# Design review: a minibinder against ribosomal protein bS6

A tyrosine on a loop of the target was the landmark of this site, lying beside a stretch of β-sheet that mixed hydrophobic and basic side chains. The target was the small ribosomal subunit protein bS6 from Actinomycetota, and the binder was a helical miniprotein of 88 residues. All structures and binding effects described here were computed, and none was measured.

Target sequence: MREYEMMIILSPNVDERNLSTNVQKLLQVVPNEGGELEKVDIWGRRKLAYDINKHSEGIYVVVDMKATPATASELDRQLGLNEDVLRIKLLRREAK

Starting binder sequence: SLSYKEEEEILSKLLSKVEKLVEKLKKMSKKEQEKAIEKFAKRAVRVLKKNGISFDDFAFDVQFQIDLGDSQKLYKRLMEKIEKEYNR

Modelled complex:
Amino acid sequence: MREYEMMIILSPNVDERNLSTNVQKLLQVVPNEGGELEKVDIWGRRKLAYDINKHSEGIYVVVDMKATPATASELDRQLGLNEDVLRIKLLRREAK
Amino acid sequence: SLSYKEEEEILSKLLSKVEKLVEKLKKMSKKEQEKAIEKFAKRAVRVLKKNGISFDDFAFDVQFQIDLGDSQKLYKRLMEKIEKEYNR
Repeated sequence: MREYEMMIILSPNVDERNLSTNVQKLLQVVPNEGGELEKVDIWGRRKLAYDINKHSEGIYVVVDMKATPATASELDRQLGLNEDVLRIKLLRREAK
Repeated sequence: SLSYKEEEEILSKLLSKVEKLVEKLKKMSKKEQEKAIEKFAKRAVRVLKKNGISFDDFAFDVQFQIDLGDSQKLYKRLMEKIEKEYNR
């Protein structure tokens, strides 16, 4: 298992009423493959300094997790295919 | 050769300069803003390219680390100019 941070920007058109539940569903491959979601931090709706696909705002989510490299890659792939995900960045944390 | 730590330090310093510039832009005329943005964009691109940092990585850091406040339009103008200069 390795430690990752994933930063996600979601479409502003997603249903905010169930946002926490829907974000957890998007991340299910992590626990399903034996990983751990250490922290799922939903920052909420924020204005973008740079438009993404003509959106000028998005919903920001930061995830700290433990997963195998294969699981992290699969999550990245699943999110990349999701219409409600505007942008993702996956970072591997280094020891120290 | 550039480590991840060195890259993060370069980006952190550049983001601080972006924030400082935008605060100054609020007090400038439109003509002064255009000149300052153009000059800053050229300097920023030189730093990014010299250190092998993509515009996408820079833009992502701006999006996640800077609180835009009321200045979204100024940030967008600056980022668009930096992007244009990066791709020149």

In the starting model, binder helix 3 lay across the target's strands, meeting Met7, Ile9, Trp43, Tyr60 and Lys89. The following loop and helix 4 ran along the target loop from Lys47 to Asp51, which carried that tyrosine, Tyr50. Each candidate had one substitution in the binder and was compared with the reference, meaning the best design up to that point.

## Helix 3 over the target's strands

With aspartate in place of Phe60, the first candidate ranked about level with the starting design, which remained the reference. The phenylalanine had rested against the target's Met7, Arg87, Ile88 and Lys89. The aspartate variant could not be placed reliably, so no contacts were available to explain why losing the ring made so little difference.

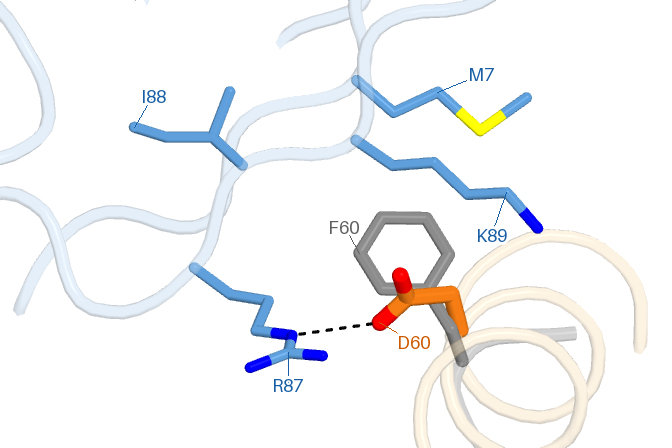
Aspartate (orange) in place of binder Phe60 (gray), with target Met7, Arg87, Ile88 and Lys89 in blue. The close-ups each come from a single predicted structure, whose polar contacts are dashed; a bond that most other predictions lack is treated as absent in the text.

Lysine in place of Phe64 also left the ranking essentially unchanged, and it was not kept. The ring had covered the target's Met7, Ile9, Trp43, Tyr60 and Val62. Lysine retained Met7 and Trp43 and formed a salt bridge with target Glu5, while binder Gln63 settled against target Tyr60. These gains may have offset the lost hydrophobic contact.

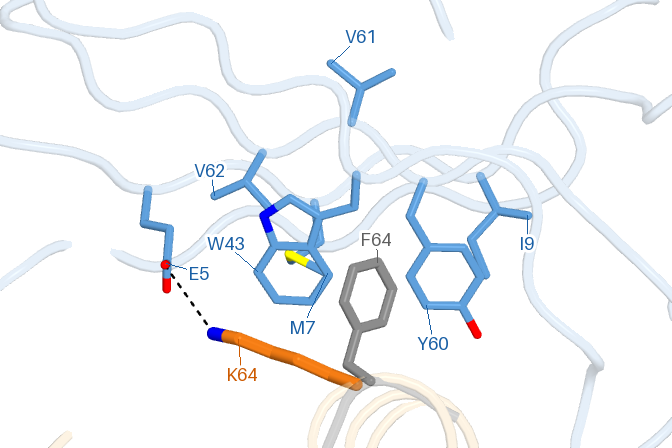
Lysine in place of binder Phe64, shown with target Glu5, Met7, Ile9, Trp43, Tyr60 and Val62.

Methionine in place of Gln63 improved the modelled interface greatly, and this candidate became the reference. Glutamine had made hydrogen bonds involving backbone atoms with the target's Tyr50 and Tyr60. Methionine instead nestled among Ile9, Leu48, Ala49, Tyr50 and Tyr60, where the target's loop met its sheet. Binder Ala59 gained contact with Tyr50, although binder Glu83 lost its hold on that ring and binder Asp56 lost a backbone hydrogen bond to target Arg87. A flexible, nonpolar side chain apparently suited this hollow well enough to outweigh those losses.

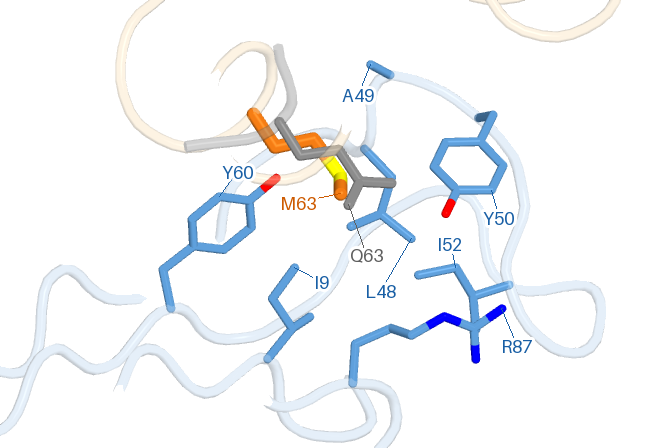
Methionine in place of binder Gln63, among target Ile9, Leu48, Ala49, Tyr50 and Tyr60.

The next candidate, with methionine in place of Phe64, was a far poorer predicted binder. Methionine still reached the target's Met7, Trp43 and Tyr60 but gave up Ile9 and Val62, and the return of the bond between binder Asp56 and target Arg87 did not compensate. The broad ring probably covered this patch better. Lysine had lost similar contacts without penalty, but it had added a salt bridge and had been tested before Met63 was present.

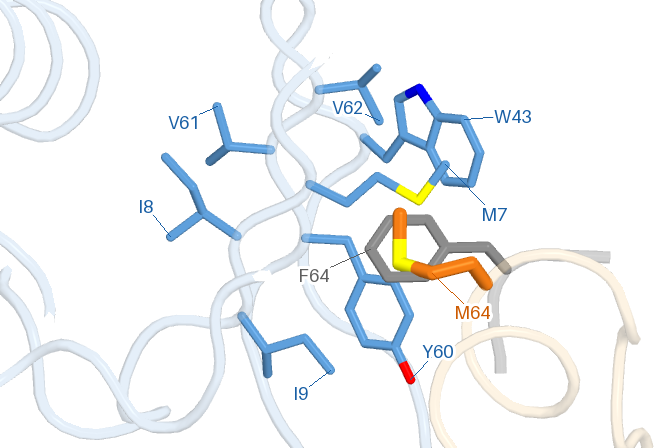
Methionine in place of binder Phe64, with target Met7, Ile9, Trp43, Tyr60 and Val62.

## Polar contacts around the rim

Alanine in place of Gly69 ranked worse than the reference. Glycine, in the binder loop between helices 3 and 4, had made a backbone hydrogen bond to target Lys47, whereas alanine only grazed that residue. Glycine allows backbone angles that other residues disfavor, so the added methyl group may have disturbed the turn that presented the bond.

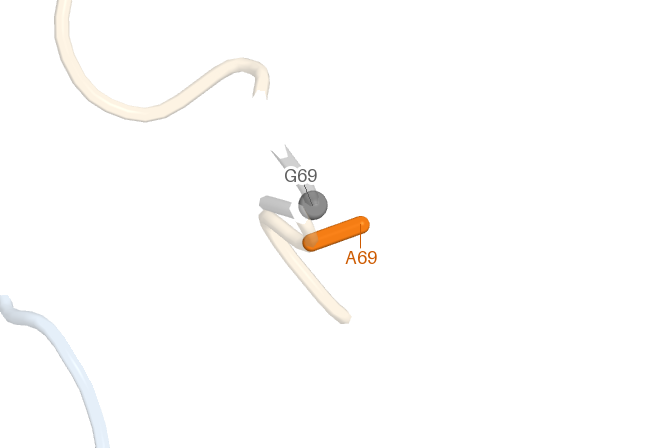
Alanine in place of binder Gly69, with no target residue near enough to be drawn.

The modelled interface deteriorated with leucine in place of Asp61. This helix 3 aspartate had formed a salt bridge with target Lys89, and leucine found no lasting partner. The likely cost was the charge pair, which a hydrocarbon side chain could not replace.

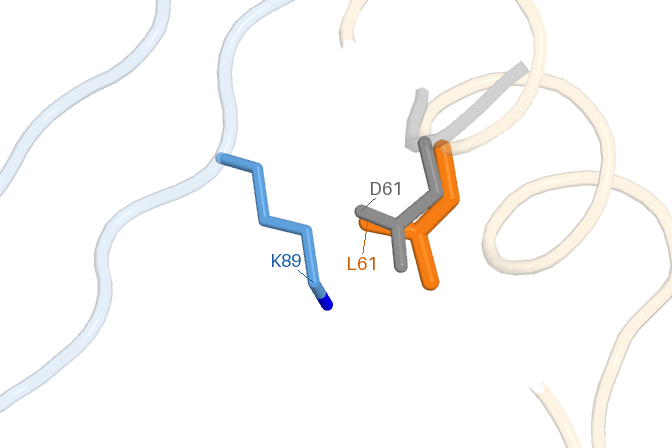
Leucine in place of binder Asp61, beside target Lys89.

Alanine in place of Lys76 made a much poorer predicted binder. From helix 4, the lysine had held the target loop through a salt bridge with Asp51 and a backbone-to-backbone hydrogen bond with Ala49. Alanine kept only a faint contact with Ala49. Because the backbone bond vanished too, the long charged side chain may have helped hold the two main chains together.

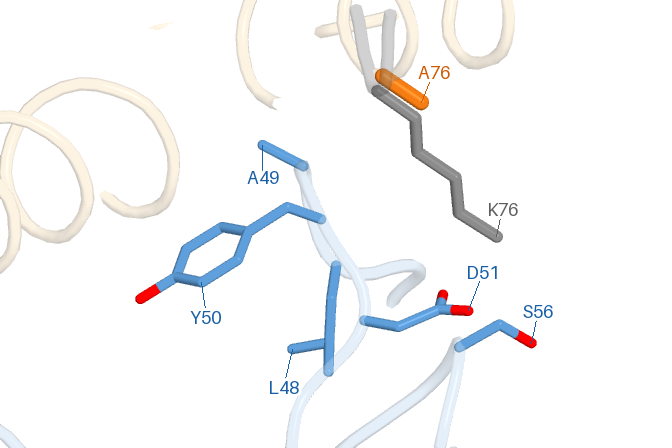
Alanine in place of binder Lys76, facing target Ala49, Tyr50 and Asp51.

With glycine in place of Gln72, the candidate ranked far worse. The glutamine, also on helix 4, had lain against target Lys47 and hydrogen-bonded to the backbone of target Leu48 and Ser56. Glycine made no consistent contact. Loss of the amide was a plausible cause, and glycine's tendency to loosen helices may have added to it.

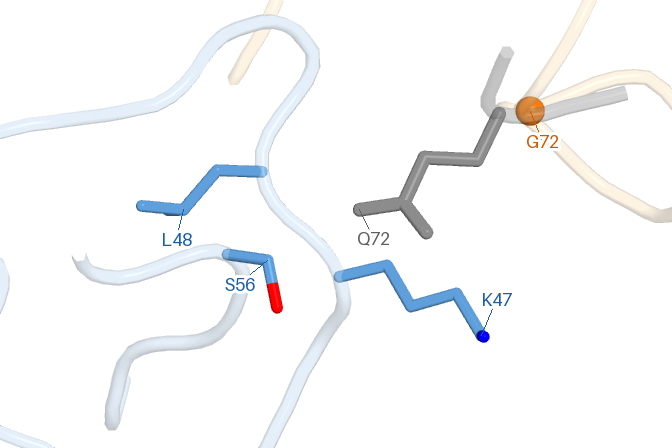
Glycine in place of binder Gln72, with target Lys47, Leu48 and Ser56.

## Around the target's Tyr50

Glutamate in place of Met63 caused the modelled interface to deteriorate sharply. Methionine had filled the space between the target's Ile9, Leu48, Ala49, Tyr50 and Tyr60, but the glutamate variant yielded no trustworthy arrangement of the complex. Burying a carboxylate among those side chains would be expected to be costly, though that reading rested on chemistry alone.

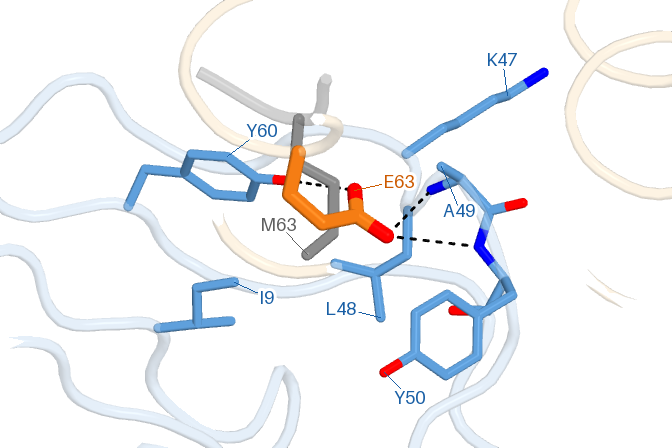
Glutamate in place of binder Met63, with target Ile9, Leu48, Ala49, Tyr50 and Tyr60.

Isoleucine in place of Asp56 gave a better predicted binder and joined Met63 in the reference. The aspartate had only brushed target Tyr50, and isoleucine had no persistent target contact in this model, so the contacts did not explain the gain. One possibility was that helix 3 benefited from losing aspartate, a poor helix former.

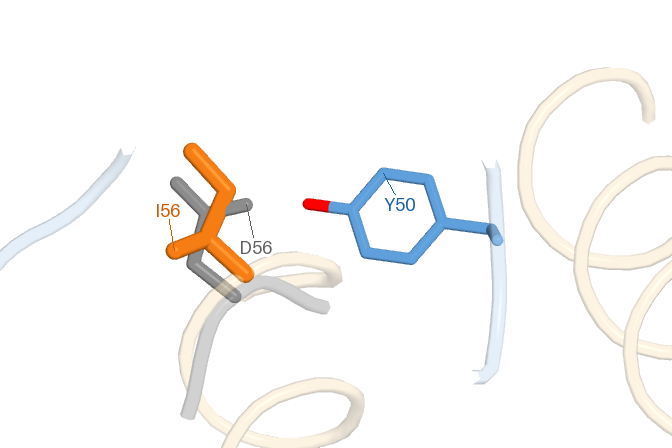
Isoleucine in place of binder Asp56, near target Tyr50.

Against this updated reference, histidine in place of Lys76 ranked worse. Histidine leaned on the target's Tyr50 and Asp51 and hydrogen-bonded to both the side chain and the backbone of Asp51. It lacked the lysine's salt bridge, however, and the main-chain bond to target Ala49. A shorter, mostly neutral residue seemed unable to replace that pair of interactions, even with new contacts of its own.

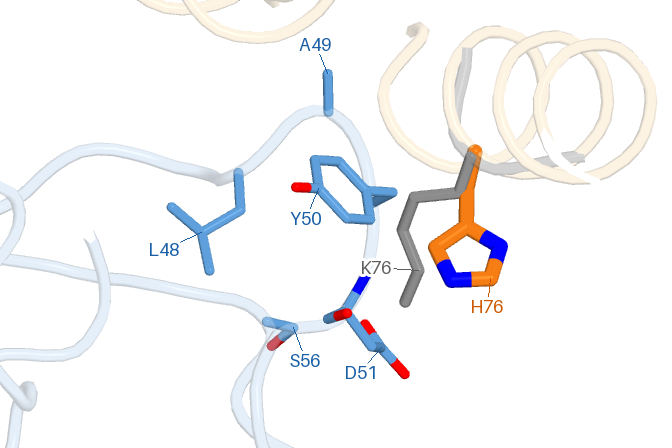
Histidine in place of binder Lys76, alongside target Ala49, Tyr50 and Asp51.

## The strand surface from Met7 to Lys89

The modelled interface improved markedly with methionine in place of Phe60, and the substitution was carried forward with Ile56 and Met63. Methionine preserved the ring's contacts with the target's Met7, Arg87, Ile88 and Lys89 and also reached Ile9. Nearby, binder Asp57 gained a backbone hydrogen bond to target Lys89. The slimmer, flexible chain probably followed the strand surface more closely than the rigid ring, whose replacement by aspartate had earlier made little difference.

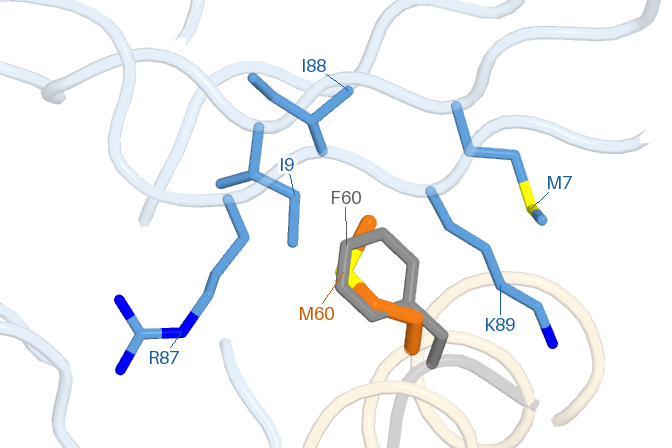
Methionine in place of binder Phe60, with target Met7, Ile9, Arg87, Ile88 and Lys89.

## Helix 4 along the target loop

Valine in place of Lys76 produced a poorer predicted binder than the new reference. Valine made nonpolar contact with the target's Ala49 and Tyr50, but formed neither the salt bridge to Asp51 nor the backbone bond to Ala49. Alanine and histidine had lost the same interactions, which suggested that the charge and reach of lysine mattered more here than added packing.

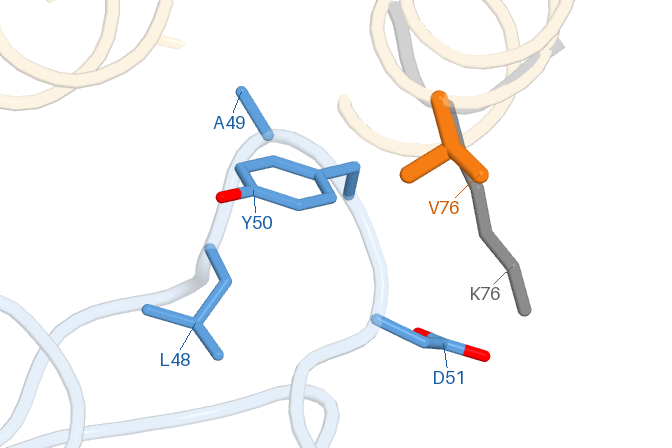
Valine in place of binder Lys76, next to target Leu48, Ala49, Tyr50 and Asp51.

The candidate with lysine in place of Gln72 ranked worse. Lysine still lay against target Lys47 but did not reproduce the hydrogen bonds to the backbone of Leu48 and Ser56. Binder Leu68 and Gly69 also lost their contacts with target Lys47, and binder Lys76 lost its backbone bond to target Ala49. Together with the glycine result, this pointed to the amide, which can both donate and accept hydrogen bonds, as an anchor for this edge.

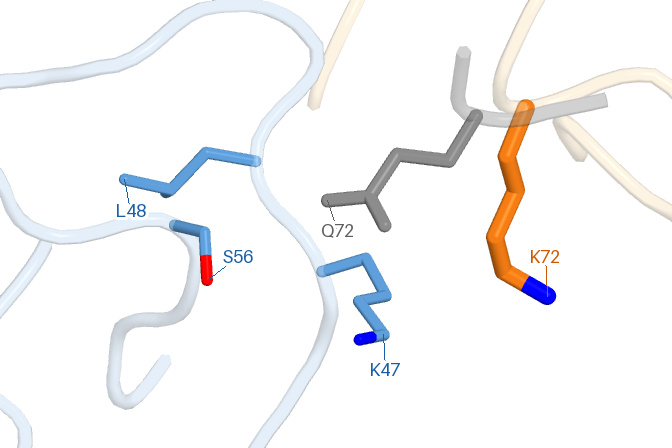
Lysine in place of binder Gln72, shown with target Lys47, Leu48 and Ser56.

## The early turns of helix 3

With valine in place of Phe55, the modelled interface deteriorated severely. Phenylalanine had pressed against target Tyr50, while the shorter valine made no stable contact with the target. Binder Met63 also parted from Tyr50, and binder Asp57 lost its backbone bond to target Lys89. Binder Ile56, which by then rested on target Arg87 in the reference, lost that contact too. Although binder Leu68 picked up target Leu48, the spread of losses suggested that the large ring helped seat the helix.

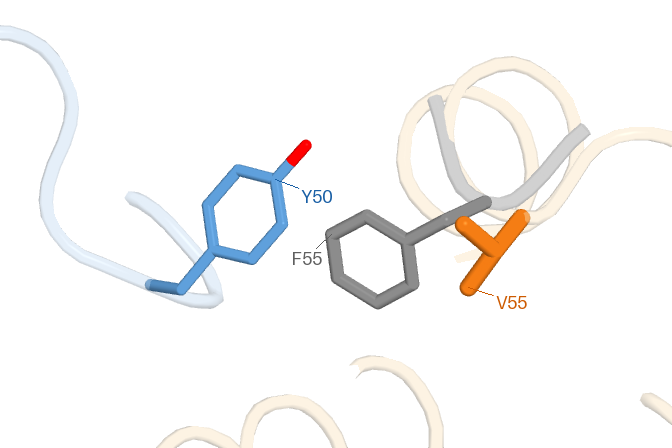
Valine in place of binder Phe55, beside target Tyr50.

Tyrosine in place of Ala59 ranked far worse. The alanine's methyl group had sat directly against target Tyr50. No dependable model of the bound variant emerged, so the cause was uncertain, but a bulky ring may simply not have fitted where the helix passed so close to the target loop.

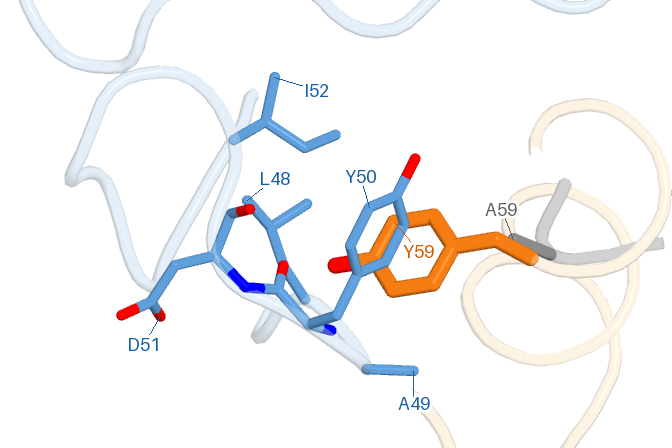
Tyrosine in place of binder Ala59, laid onto the reference's pose, with target Leu48, Ala49, Tyr50, Asp51 and Ile52.

Glutamate in place of Asp57 was neither a better nor a poorer predicted binder, and the reference kept its aspartate. Both residues lay against target Lys89, although the backbone hydrogen bond to it was absent with glutamate. Keeping the contact and a negative charge near the lysine may have been sufficient.

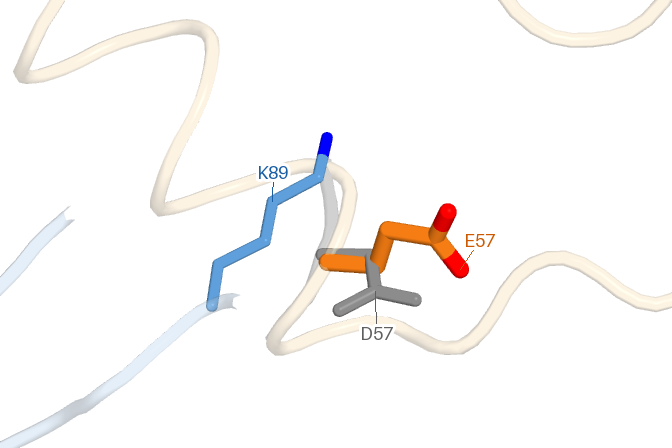
Glutamate in place of binder Asp57, next to target Lys89.

## The center of the site, around Tyr60

Aspartate in place of Met63 resulted in a far poorer predicted binder. Aspartate touched the target's Leu48 and Tyr60 and made hydrogen bonds involving backbone atoms with Arg46 and Ala49, but no longer reached Ile9 or Tyr50. Elsewhere, binder Tyr4, Leu68 and Met79 gained contacts with target Glu5, Leu48 and Tyr50, respectively. Binder Ala59 left Tyr50, and binder Asp57 and Lys76 lost their backbone bonds to the target. As with glutamine and glutamate, a polar side chain appeared ill suited to this hydrophobic hollow.

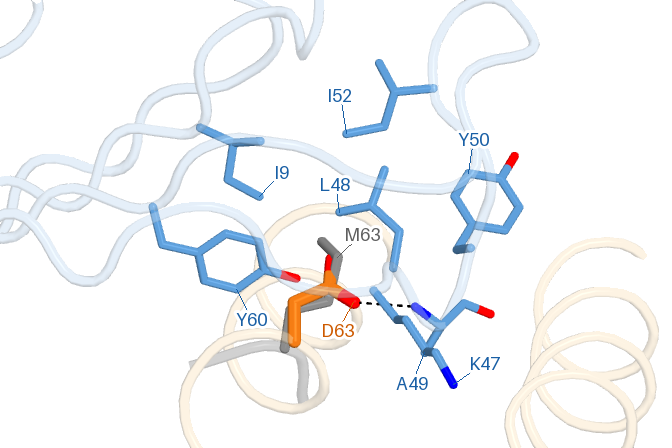
Aspartate in place of binder Met63, among target Ile9, Leu48, Ala49, Tyr50 and Tyr60.

Tryptophan in place of Phe64 ranked worse than the reference. The larger ring kept the target's Met7 and Val62 but exchanged Ile9, Trp43 and Tyr60 for Glu5, Met6, Lys89 and Leu91. Binder Asp57 no longer lay against target Lys89, and binder Leu68 and Gly69 came away from target Lys47. The indole seemed to need a different position on the sheet, at the expense of the aromatic neighbors that phenylalanine had engaged.

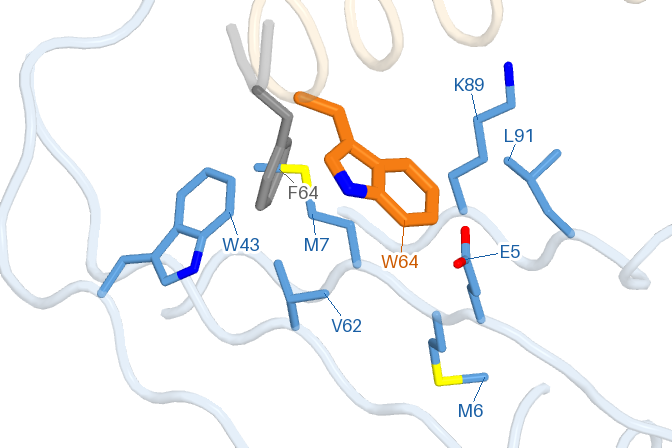
Tryptophan in place of binder Phe64, with target Glu5, Met6, Met7, Trp43, Val62, Lys89 and Leu91.

## The interface as a whole

The best design overall carried isoleucine in place of Asp56, methionine in place of Phe60 and methionine in place of Gln63, all on helix 3. It ranked far better than the starting design, and its interface was predicted with confidence.

Final binder sequence: SLSYKEEEEILSKLLSKVEKLVEKLKKMSKKEQEKAIEKFAKRAVRVLKKNGISFIDFAMDVMFQIDLGDSQKLYKRLMEKIEKEYNR

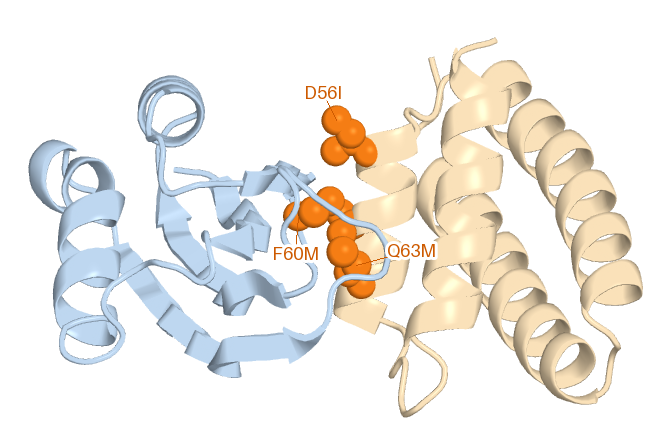
The whole final complex, with the target in pale blue, the binder in pale orange and the side chains that differ from the start as orange spheres.

The predictions favored a hydrophobic center on binder helix 3, with methionine at 63 between the target's loop and sheet, methionine at 60 reaching target Ile9, and phenylalanine at 64 against target Trp43 and Tyr60. The target's Tyr50 was best met by a large ring at binder position 55 and a small side chain at 59. Isoleucine was preferred to aspartate at 56, for reasons that remained unclear.

Around that center, the models favored specific polar partners: binder Asp61 for target Lys89, binder Gln72 for the target loop's backbone, and binder Lys76 for target Asp51, with glycine kept at 69. Binder position 57 accepted either acidic residue. The changes to avoid, by these predictions, were a polar or acidic side chain at 63, a bulky ring at 59, a short side chain at 55, methionine or tryptophan at 64, and any exchange of the rim's salt bridges for nonpolar side chains.